The site on the crossover junction endodeoxyribonuclease RuvC from a candidate division WOR-3 bacterium poses a mixed chemical problem. It combines a strand's backbone hydrogen-bonding groups, nonpolar side chains and a lysine-rich C-terminal tail, and a nanobody must repay the cost of displacing water from each. Nothing here is measured: structures and binding effects alike are computed predictions.

Target sequence: MRILGLDPGIARTGYAFIENGKCLSFGIIKTDKNKSLNERIFFIVKKIEKLINNKKPQFCVIETFFFKLTTAKSIIFSLHLRGAIFYLLTKKKIPVVEVTPTKVKLAICGNGRAAKRQIKYMIKKIFNLEDRLNEDSADALAVAYTGYKEIQTEHYLKK

Starting nanobody: QVQLVESGGGPVEAGGSLRLSCAASGRTDDILALAWFRQAPGKEREFLSVLILSPDYTSIADSVKGRFTMSRDPAKITVYLQMNGLKPEDTAVYYCAAKYNYFLKGIRDVSGYDDWGQGTQVTVSS

A model of the two together, with the target as the first chain:
Amino acid sequence: MRILGLDPGIARTGYAFIENGKCLSFGIIKTDKNKSLNERIFFIVKKIEKLINNKKPQFCVIETFFFKLTTAKSIIFSLHLRGAIFYLLTKKKIPVVEVTPTKVKLAICGNGRAAKRQIKYMIKKIFNLEDRLNEDSADALAVAYTGYKEIQTEHYLKK
Amino acid sequence: QVQLVESGGGPVEAGGSLRLSCAASGRTDDILALAWFRQAPGKEREFLSVLILSPDYTSIADSVKGRFTMSRDPAKITVYLQMNGLKPEDTAVYYCAAKYNYFLKGIRDVSGYDDWGQGTQVTVSS
């Protein structure tokens, strides 16, 4: 079971691939802030498409969008990007699992209120990783792992 | 839109076996998942099993795990429910359902499914 975890962001989009609970790869897609929204979304989606074509994940896991009292522009950009990603995943026939921040914290740390430092620490332990894991990649790995556990509990028999 | 036709129901003695079939036709290339539900007299529809067509994964409800198995024909859009060790409480109308929404949320819920077959009756005598 190969899973793509995504942490979408217009400036930085985190991604991670896990297979059978083990880390395959991870990274960040960075965009040029001087480009238009359309150009930045196109760049992100094209990069994700290349990753999907190369790695052929069976499921994609994304954290649920949570409205915060932030700028309206930031919210709008996030929703546009998420819509474009969902279109791509549907076109590629990749089922989507959404996970809440609380479920991620519970799955990774056993505590629904865990701090980000605790999540990053536990992700390094779970995947036996070195110290230079950045936060966006750690978040994408945490999302992927949480979705893996959610899918595992729904699939009592594997093929 | 997809047409779903269930078959293979009928009377069976307790401890017996049946294999249900669900044949899908029409615009089948958009289907995410096919599922089996049942409805016993006076009860609501109950989730039994689901097959996600891509990446070809199955899930079975705990209540029938070890007795029921879901499979598909690799050459056709047809799914099967193999039912072993049947009990009188398995008496119900068995429904096949199709889900098009690629979000897995609701995959075990009646409301998550868009098209339904007409059902096939299974009657288990004691």
């Amino acid at each position: 079971m190969r899973i793509l975890g995504l942490d979408p962001g217009i400036a930085r989009t985190g991604y991670a691939f896990i297979e059978n609970g083990k880390c395959l790869s991870f990274g960040i897609i960075k965009t040029d802030k001087n480009k238009s929204l359309n150009e930045r979304i196109f760049f992100i989606v094209k990069k994700i498409e290349k990753l999907i074509n190369n790695k052929k994940p069976q499921f994609c896991v994304i954290e649920t969008f949570f409205f915060k009292l932030t700028t309206a522009k930031s919210i709008i950009f996030s929703l546009h990007l998420r819509g474009a990603i969902f279109y791509l995943l549907t076109k590629k026939k990749i089922p989507v699992v959404e996970v809440t921040p609380t479920k991620v914290k519970l799955a990774i740390c056993g505590n629904g209120r865990a701090a980000k430092r605790q999540i990053k620490y536990m992700i390094k332990k779970i995947f036996n990783l070195e110290d230079r894991l950045n936060e966006d990649s750690a978040d994408a790995l945490a999302v992927a792992y949480t979705g893996y556990k959610e899918i595992q509990t729904e699939h009592y028999l594997k093929k | 839109q997809v047409q779903l036709v269930e078959s293979g129901g009928g009377p069976v003695e307790a401890g017996g076996s049946l294999r249900l079939s669900c044949a899908a036709s029409g615009r089948t290339d958009d289907i995410l998942a096919l599922a089996w539900f049942r409805q016993a007299p006076g009860k609501e529809r109950e989730f039994l099993s689901v097959l996600i067509l891509s990446p070809d994964y199955t899930s079975i409800a705990d209540s029938v795990k070890g007795r029921f198995t879901m499979s598909r024909d690799p050459a056709k859009i047809t799914v099967y429910l193999q039912m072993n060790g049947l009990k009188p409480e398995d008496t119900a109308v068995y429904y096949c359902a199709a889900k098009y929404n690629y979000f897995l949320k609701g995959i075990r819920d009646v409301s998550g499914y868009d098209d339904w077959g007409q059902g096939t009756q299974v009657t288990v005598s004691s």

Numbering is sequential along each chain and follows no antibody scheme. Replacements are always in the nanobody, and the residues it touches are the target's. The starting design is the first running best.

## Round 1: Y102H and F103I

In CDR3, Tyr102 lies against target Thr90, Lys93 and Ile94 and forms a backbone hydrogen bond with Val96, while Phe103 covers Phe86, Val96 and Glu98. Replacing both greatly reduces predicted binding. His102 keeps the tyrosine's partners, but Ile103 reaches only Glu98. Lost nonpolar coverage probably contributes, though the replacements are not separated here.

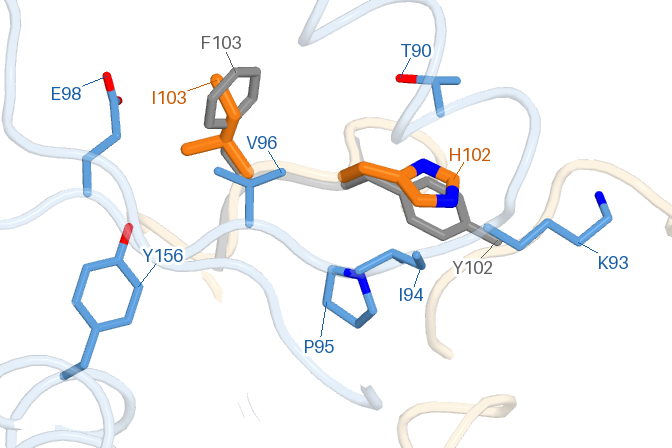
Y102H and F103I near target Thr90, Lys93, Val96 and Glu98, with old side chains gray, new ones orange and target residues blue. Dashes in these pictures mark polar contacts in a single prediction; the text counts only contacts that most of the models share.

## Round 2: S59G

Ser59 in CDR2 only grazes target Glu154 and His155. With glycine, predicted binding is essentially unchanged. Gly59 brushes Tyr156 and Leu157, and the hydroxyl seems to matter little at this stage.

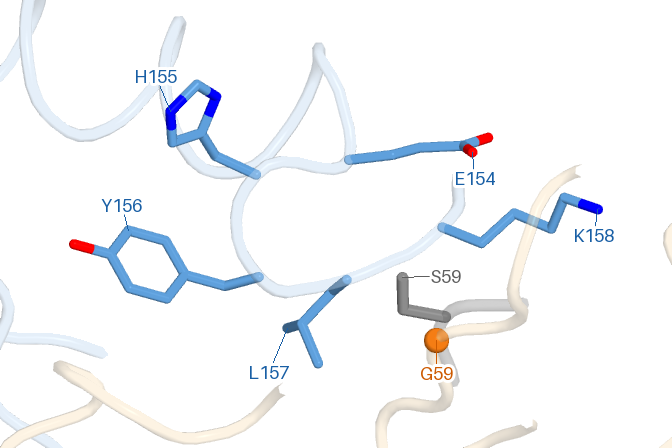
S59G beside target Glu154 through Lys158.

## Round 3: L32Y and D56S

Leu32 in CDR1 rests on target Pro95, and Asp56 in CDR2 lightly touches Lys159. The calculation strongly disfavors replacing this pair. It cannot place the nanobody reliably, so any crowding by the larger tyrosine is conjecture.

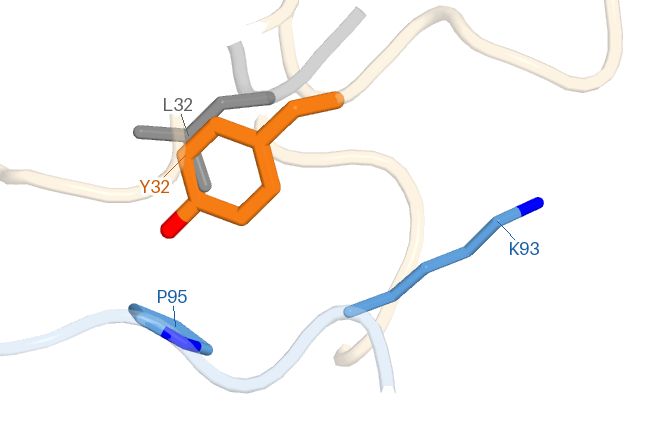
L32Y near target Lys93 and Pro95.

## Round 4: L32Y and Y57W

The same Leu32 replacement accompanies an enlargement of Tyr57, which contacts target Met1. This variant is much less likely to bind, by the model, and has no dependable docked structure. The shared L32Y is a suspect, but it is never tested alone.

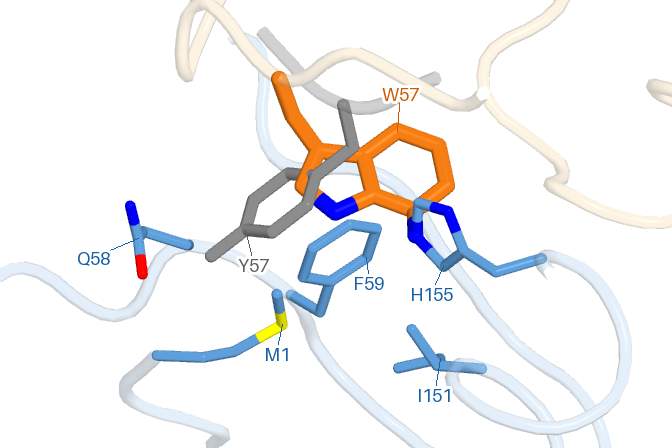
Y57W near target Met1, Phe59 and Ile151.

## Round 5: L51K

Leu51 in CDR2 has no persistent contact with the target. Lysine comes out level in the prediction. It finds no partner either, which may explain why the added charge is tolerated.

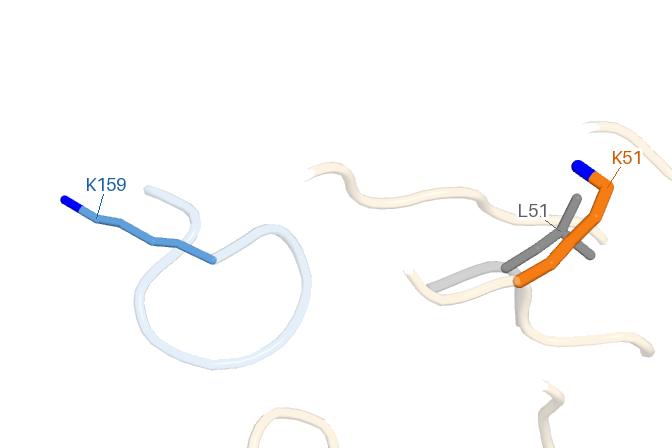
L51K with target Lys159.

## Round 6: Y102Q

Glutamine takes the place of the Tyr102 ring that spans target Thr90, Lys93 and Ile94. Predicted binding is reduced. Gln102 keeps the Val96 bond and adds one to the Thr90 backbone, but loses Ile94. A polar bond apparently cannot substitute for a broad aromatic face.

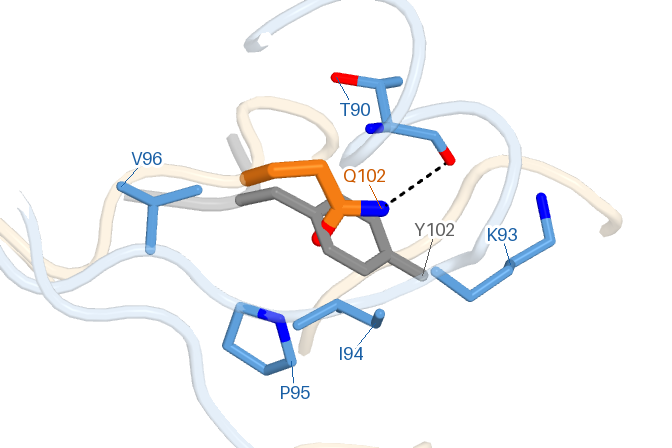
Y102Q beside target Thr90, Lys93 and Ile94.

## Round 7: T58L

Thr58 in CDR2 skims target Glu154, Leu157 and Lys159. The calculation has no real preference between it and leucine. Leu58 merely grazes Glu154, so its nonpolar surface probably goes unused, although neighboring Ser59 gains a hydrogen bond to that glutamate.

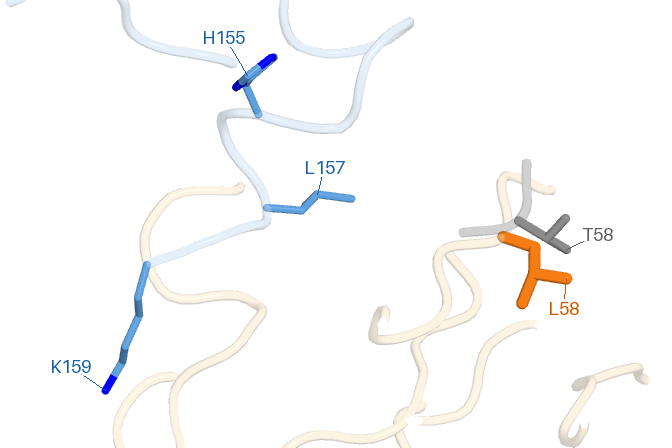
T58L near target His155, Leu157 and Lys159.

## Round 8: Y57I, T58V, L104V and I107V

Tyr57 touches target Met1, Thr58 is peripheral, and Ile107 has no steady partner. Leu104 sits against Phe59, Pro95 and Val97 and bonds to the Val96 backbone. The four replacements leave predicted binding about the same.

Val104 keeps the backbone bond and Val97 but trades Phe59 and Pro95 for Val96 and Tyr156. Ile57 picks up Phe59, and Val107 meets Leu157, so gains may offset losses. The starting design remains the running best.

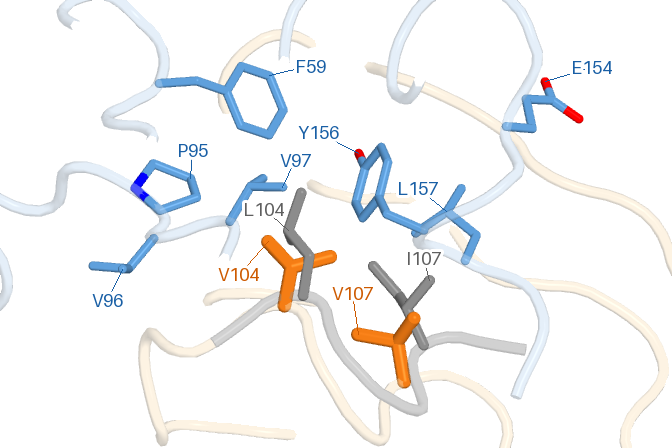
L104V and I107V near target Phe59, Val96, Val97, Tyr156 and Leu157.

## Round 9: L51V, S54F, Y57F and Y102S

Leu51 lacks a steady partner, Ser54 brushes target Lys93 and Pro95, Tyr57 meets Met1, and Tyr102 covers Thr90, Lys93 and Ile94. The variant falls far behind in the prediction. Its placement is too uncertain to show contacts; removing the ring at 102 and adding bulk at 54 are both plausible causes.

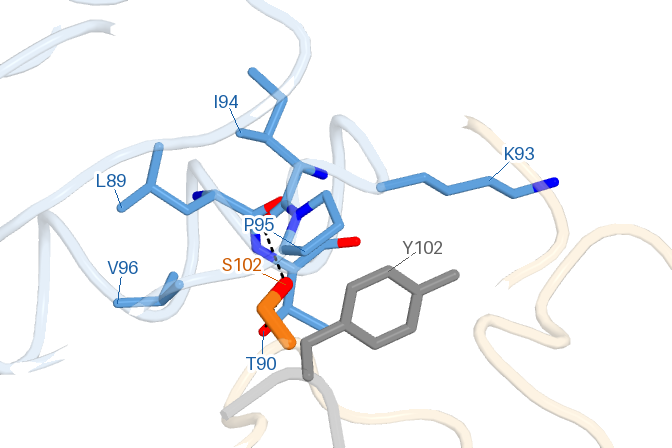
Y102S near target Thr90, Lys93 and Ile94.

## Round 10: Y102H

Histidine now replaces Tyr102 alone, against target Thr90, Lys93 and Ile94. The calculation disfavors it. His102 retains the Val96 bond but loses Ile94, suggesting that the smaller, more polar ring covers this patch less well. Since round 1 fares worse still, F103I probably carries a cost of its own.

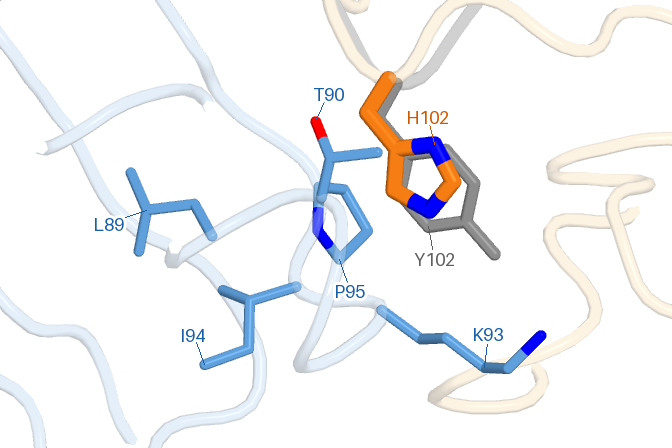
Y102H beside target Thr90, Lys93 and Ile94.

## Round 11: P55A and D56G

In CDR2, Pro55 contacts target Gln58, Phe59 and Pro95, while Asp56 just reaches Lys159. Replacing both improves predicted binding, and this design becomes the running best.

Ala55 stays on Phe59 and hydrogen-bonds to Gln58 through its backbone; Gly56 has no steady partner. Nanobody Ser54 now lies against Lys93 and bonds to its backbone, and Arg108 forms a salt bridge with target Glu154. Removing proline frees a backbone NH and glycine adds flexibility, so the loop may settle better, though neither replacement can be credited alone.

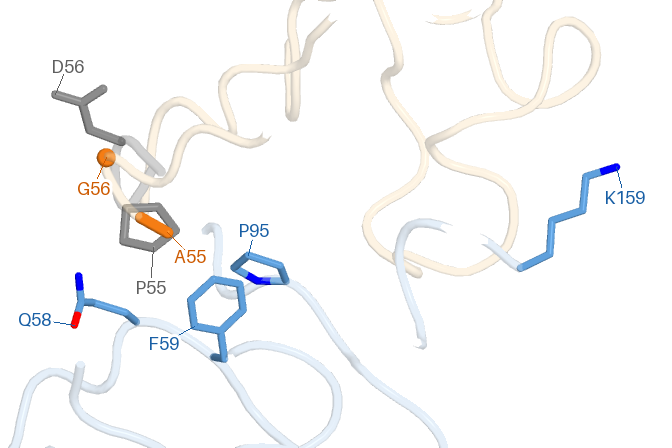
P55A and D56G near target Gln58, Phe59, Pro95 and Lys159.

## Round 12: D29E, F103L, I107H and R108S

Asp29 bonds through its backbone to target Lys93, and Phe103 covers Phe86, Val96 and Glu98. Ile107 now touches Leu157, while Arg108 pairs with Glu154 and contacts Leu157 and Lys158. With all four replaced, the design is far less likely to bind, by the model.

Glu29 keeps its bond and His107 adds Tyr156, but Leu103 retains only Val96, and Ser108 bonds to Leu157 without the salt bridge. Nanobody Ile52 also leaves target Phe59. As in round 1, an aliphatic residue at 103 loses Phe86, a plausible share of the cost.

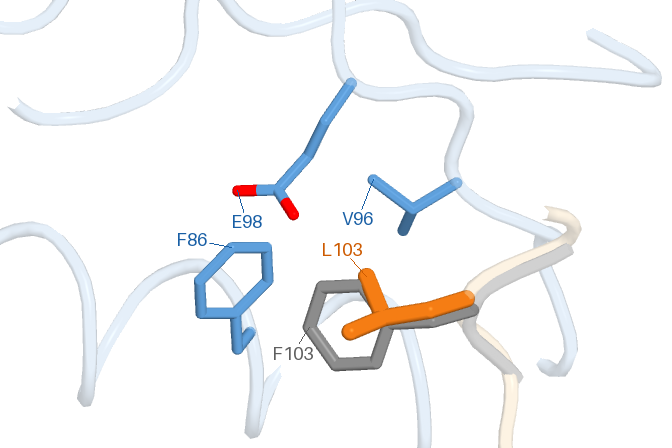
F103L beside target Phe86, Val96 and Glu98.

## Round 13: S54G

Ser54 lies against target Lys93 and hydrogen-bonds to its backbone. Glycine comes out behind in the prediction. It holds no steady contact, and a new bond from nanobody Tyr57 to target Glu154 apparently does not compensate. The serine hydroxyl likely anchors the loop.

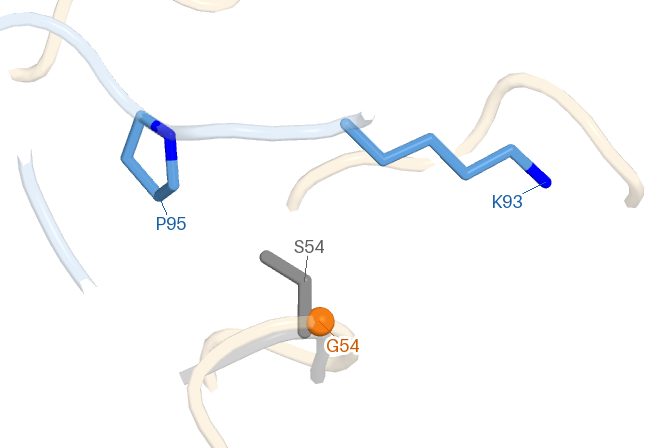
S54G near target Lys93 and Pro95.

## Round 14: K99R

Lys99 in CDR3 has no lasting target contact. Arginine is favored by the calculation and is carried into the running best. Arg99 has no partner either; nanobody Leu104 gains target Leu157, while Tyr102 loses Thr90. These contacts do not explain the gain, which may reflect loop shape.

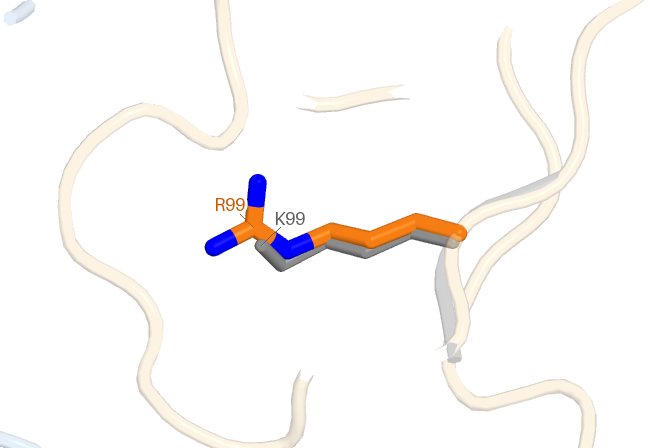
K99R, with no target residue close enough to be drawn.

## Round 15: S59I

Ser59 now hydrogen-bonds to target Glu154. Isoleucine leaves predicted binding roughly unchanged and is not kept. Ile59 only brushes Leu157, and the tail contacts reshuffle: nanobody Gly106 gains a backbone bond to Leu157, while Asp62 loses its salt bridge with Lys158 and approaches the like-charged Glu154. The tail seems to accept several comparable arrangements.

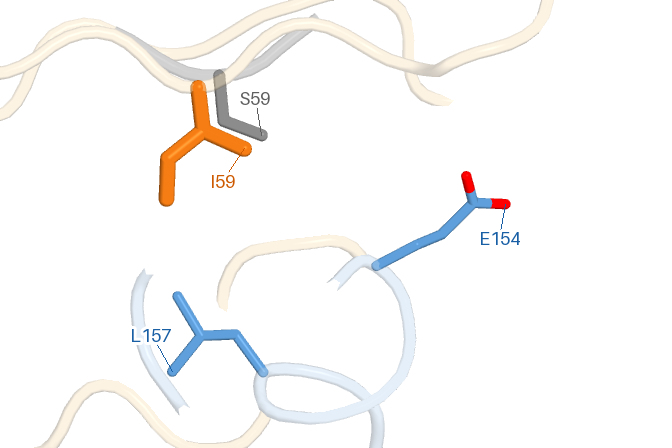
S59I near target Glu154 and Leu157.

## Round 16: K105R, I107L, R108G and D109N

These CDR3 residues face the target's tail: Lys105 contacts Tyr156, Ile107 touches Leu157, Arg108 pairs with Glu154, and Asp109 grazes Lys159. The combination comes out ahead in the prediction and becomes the running best.

Arg105 bonds to the Glu98 backbone and, like Asn109, lies against Lys159. Leu107 covers Tyr156 and Leu157, and Leu107 and Gly108 form backbone-to-backbone bonds with those two residues, respectively. Nanobody Phe47 gains Leu157, while Ile52 and Ser59 gain Tyr156. Backbone pairing and nonpolar burial seem to outweigh the lost salt bridges to Glu154 and Lys158, though no replacement is isolated.

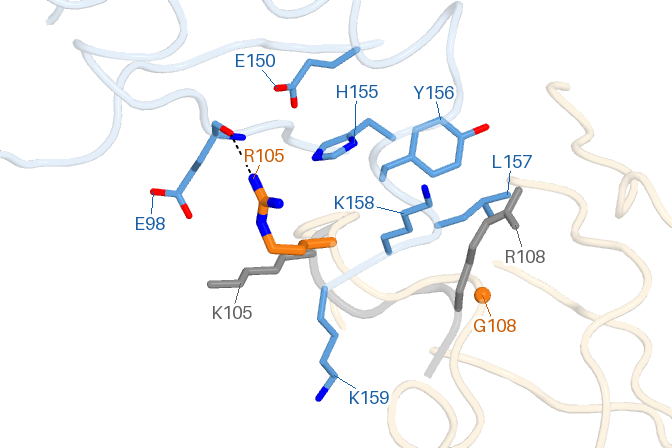
K105R and R108G near target Glu98 and His155 through Lys159.

## Round 17: Y102S

Tyr102 now touches target Lys93 and Ile94 and still bonds to Val96. Predicted binding is reduced with serine. Ser102 keeps that bond and adds one to Thr90, but loses both packing partners; nanobody Arg105 also lets go of Glu98, and Leu107 of Leu157. Again, a small polar group seems a poor exchange for the ring.

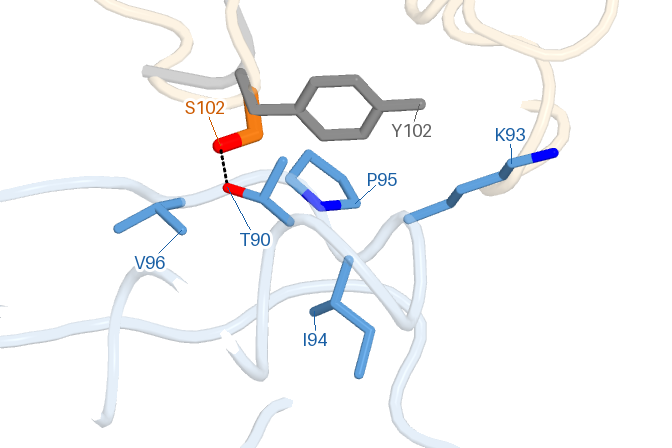
Y102S beside target Thr90, Lys93 and Ile94.

## What the target asks of a binder

The best design is that of round 16, carrying P55A, D56G, K99R, K105R, I107L, R108G and D109N. By the model, it is far more likely to bind than the starting design, and its interface is predicted with confidence.

Final nanobody: QVQLVESGGGPVEAGGSLRLSCAASGRTDDILALAWFRQAPGKEREFLSVLILSAGYTSIADSVKGRFTMSRDPAKITVYLQMNGLKPEDTAVYYCAARYNYFLRGLGNVSGYDDWGQGTQVTVSS

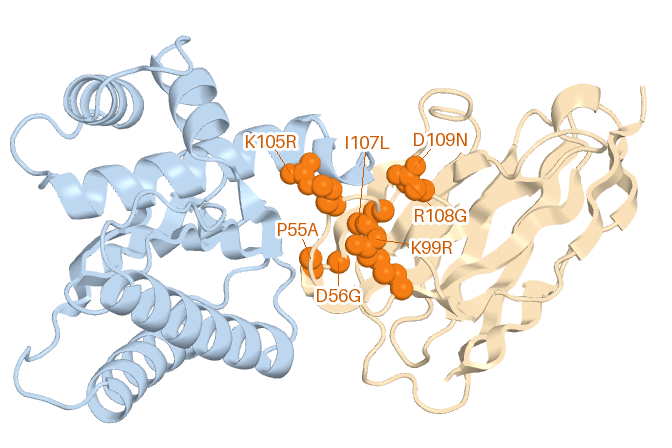
The final complex, with the target pale blue, the nanobody pale orange and side chains that differ from the start as orange spheres.

The predictions favor a CDR3 whose residues 102 and 104 pair with the backbone of target Val96. Tyrosine suits 102, against Lys93 and Ile94, and nonpolar leucine fits 104, against Phe59, Pro95 and Val97. Phenylalanine appears to suit 103, over Phe86, although it is only replaced alongside other residues.

In CDR2, they favor a serine hydroxyl at 54 for the backbone of target Lys93, with the small Ala55 and Gly56 beside it. Arg99 is preferred for unclear reasons. Along the tail, they favor backbone pairing by nanobody residues 106 to 108 and nonpolar cover for target Tyr156 and Leu157, with no salt bridge required. Nanobody positions 51, 58 and 59 tolerate the replacements tried.

The changes to avoid, by the model, are smaller polar residues at 102 and glycine at 54, and, less certainly, aliphatic residues at 103 and tyrosine at 32.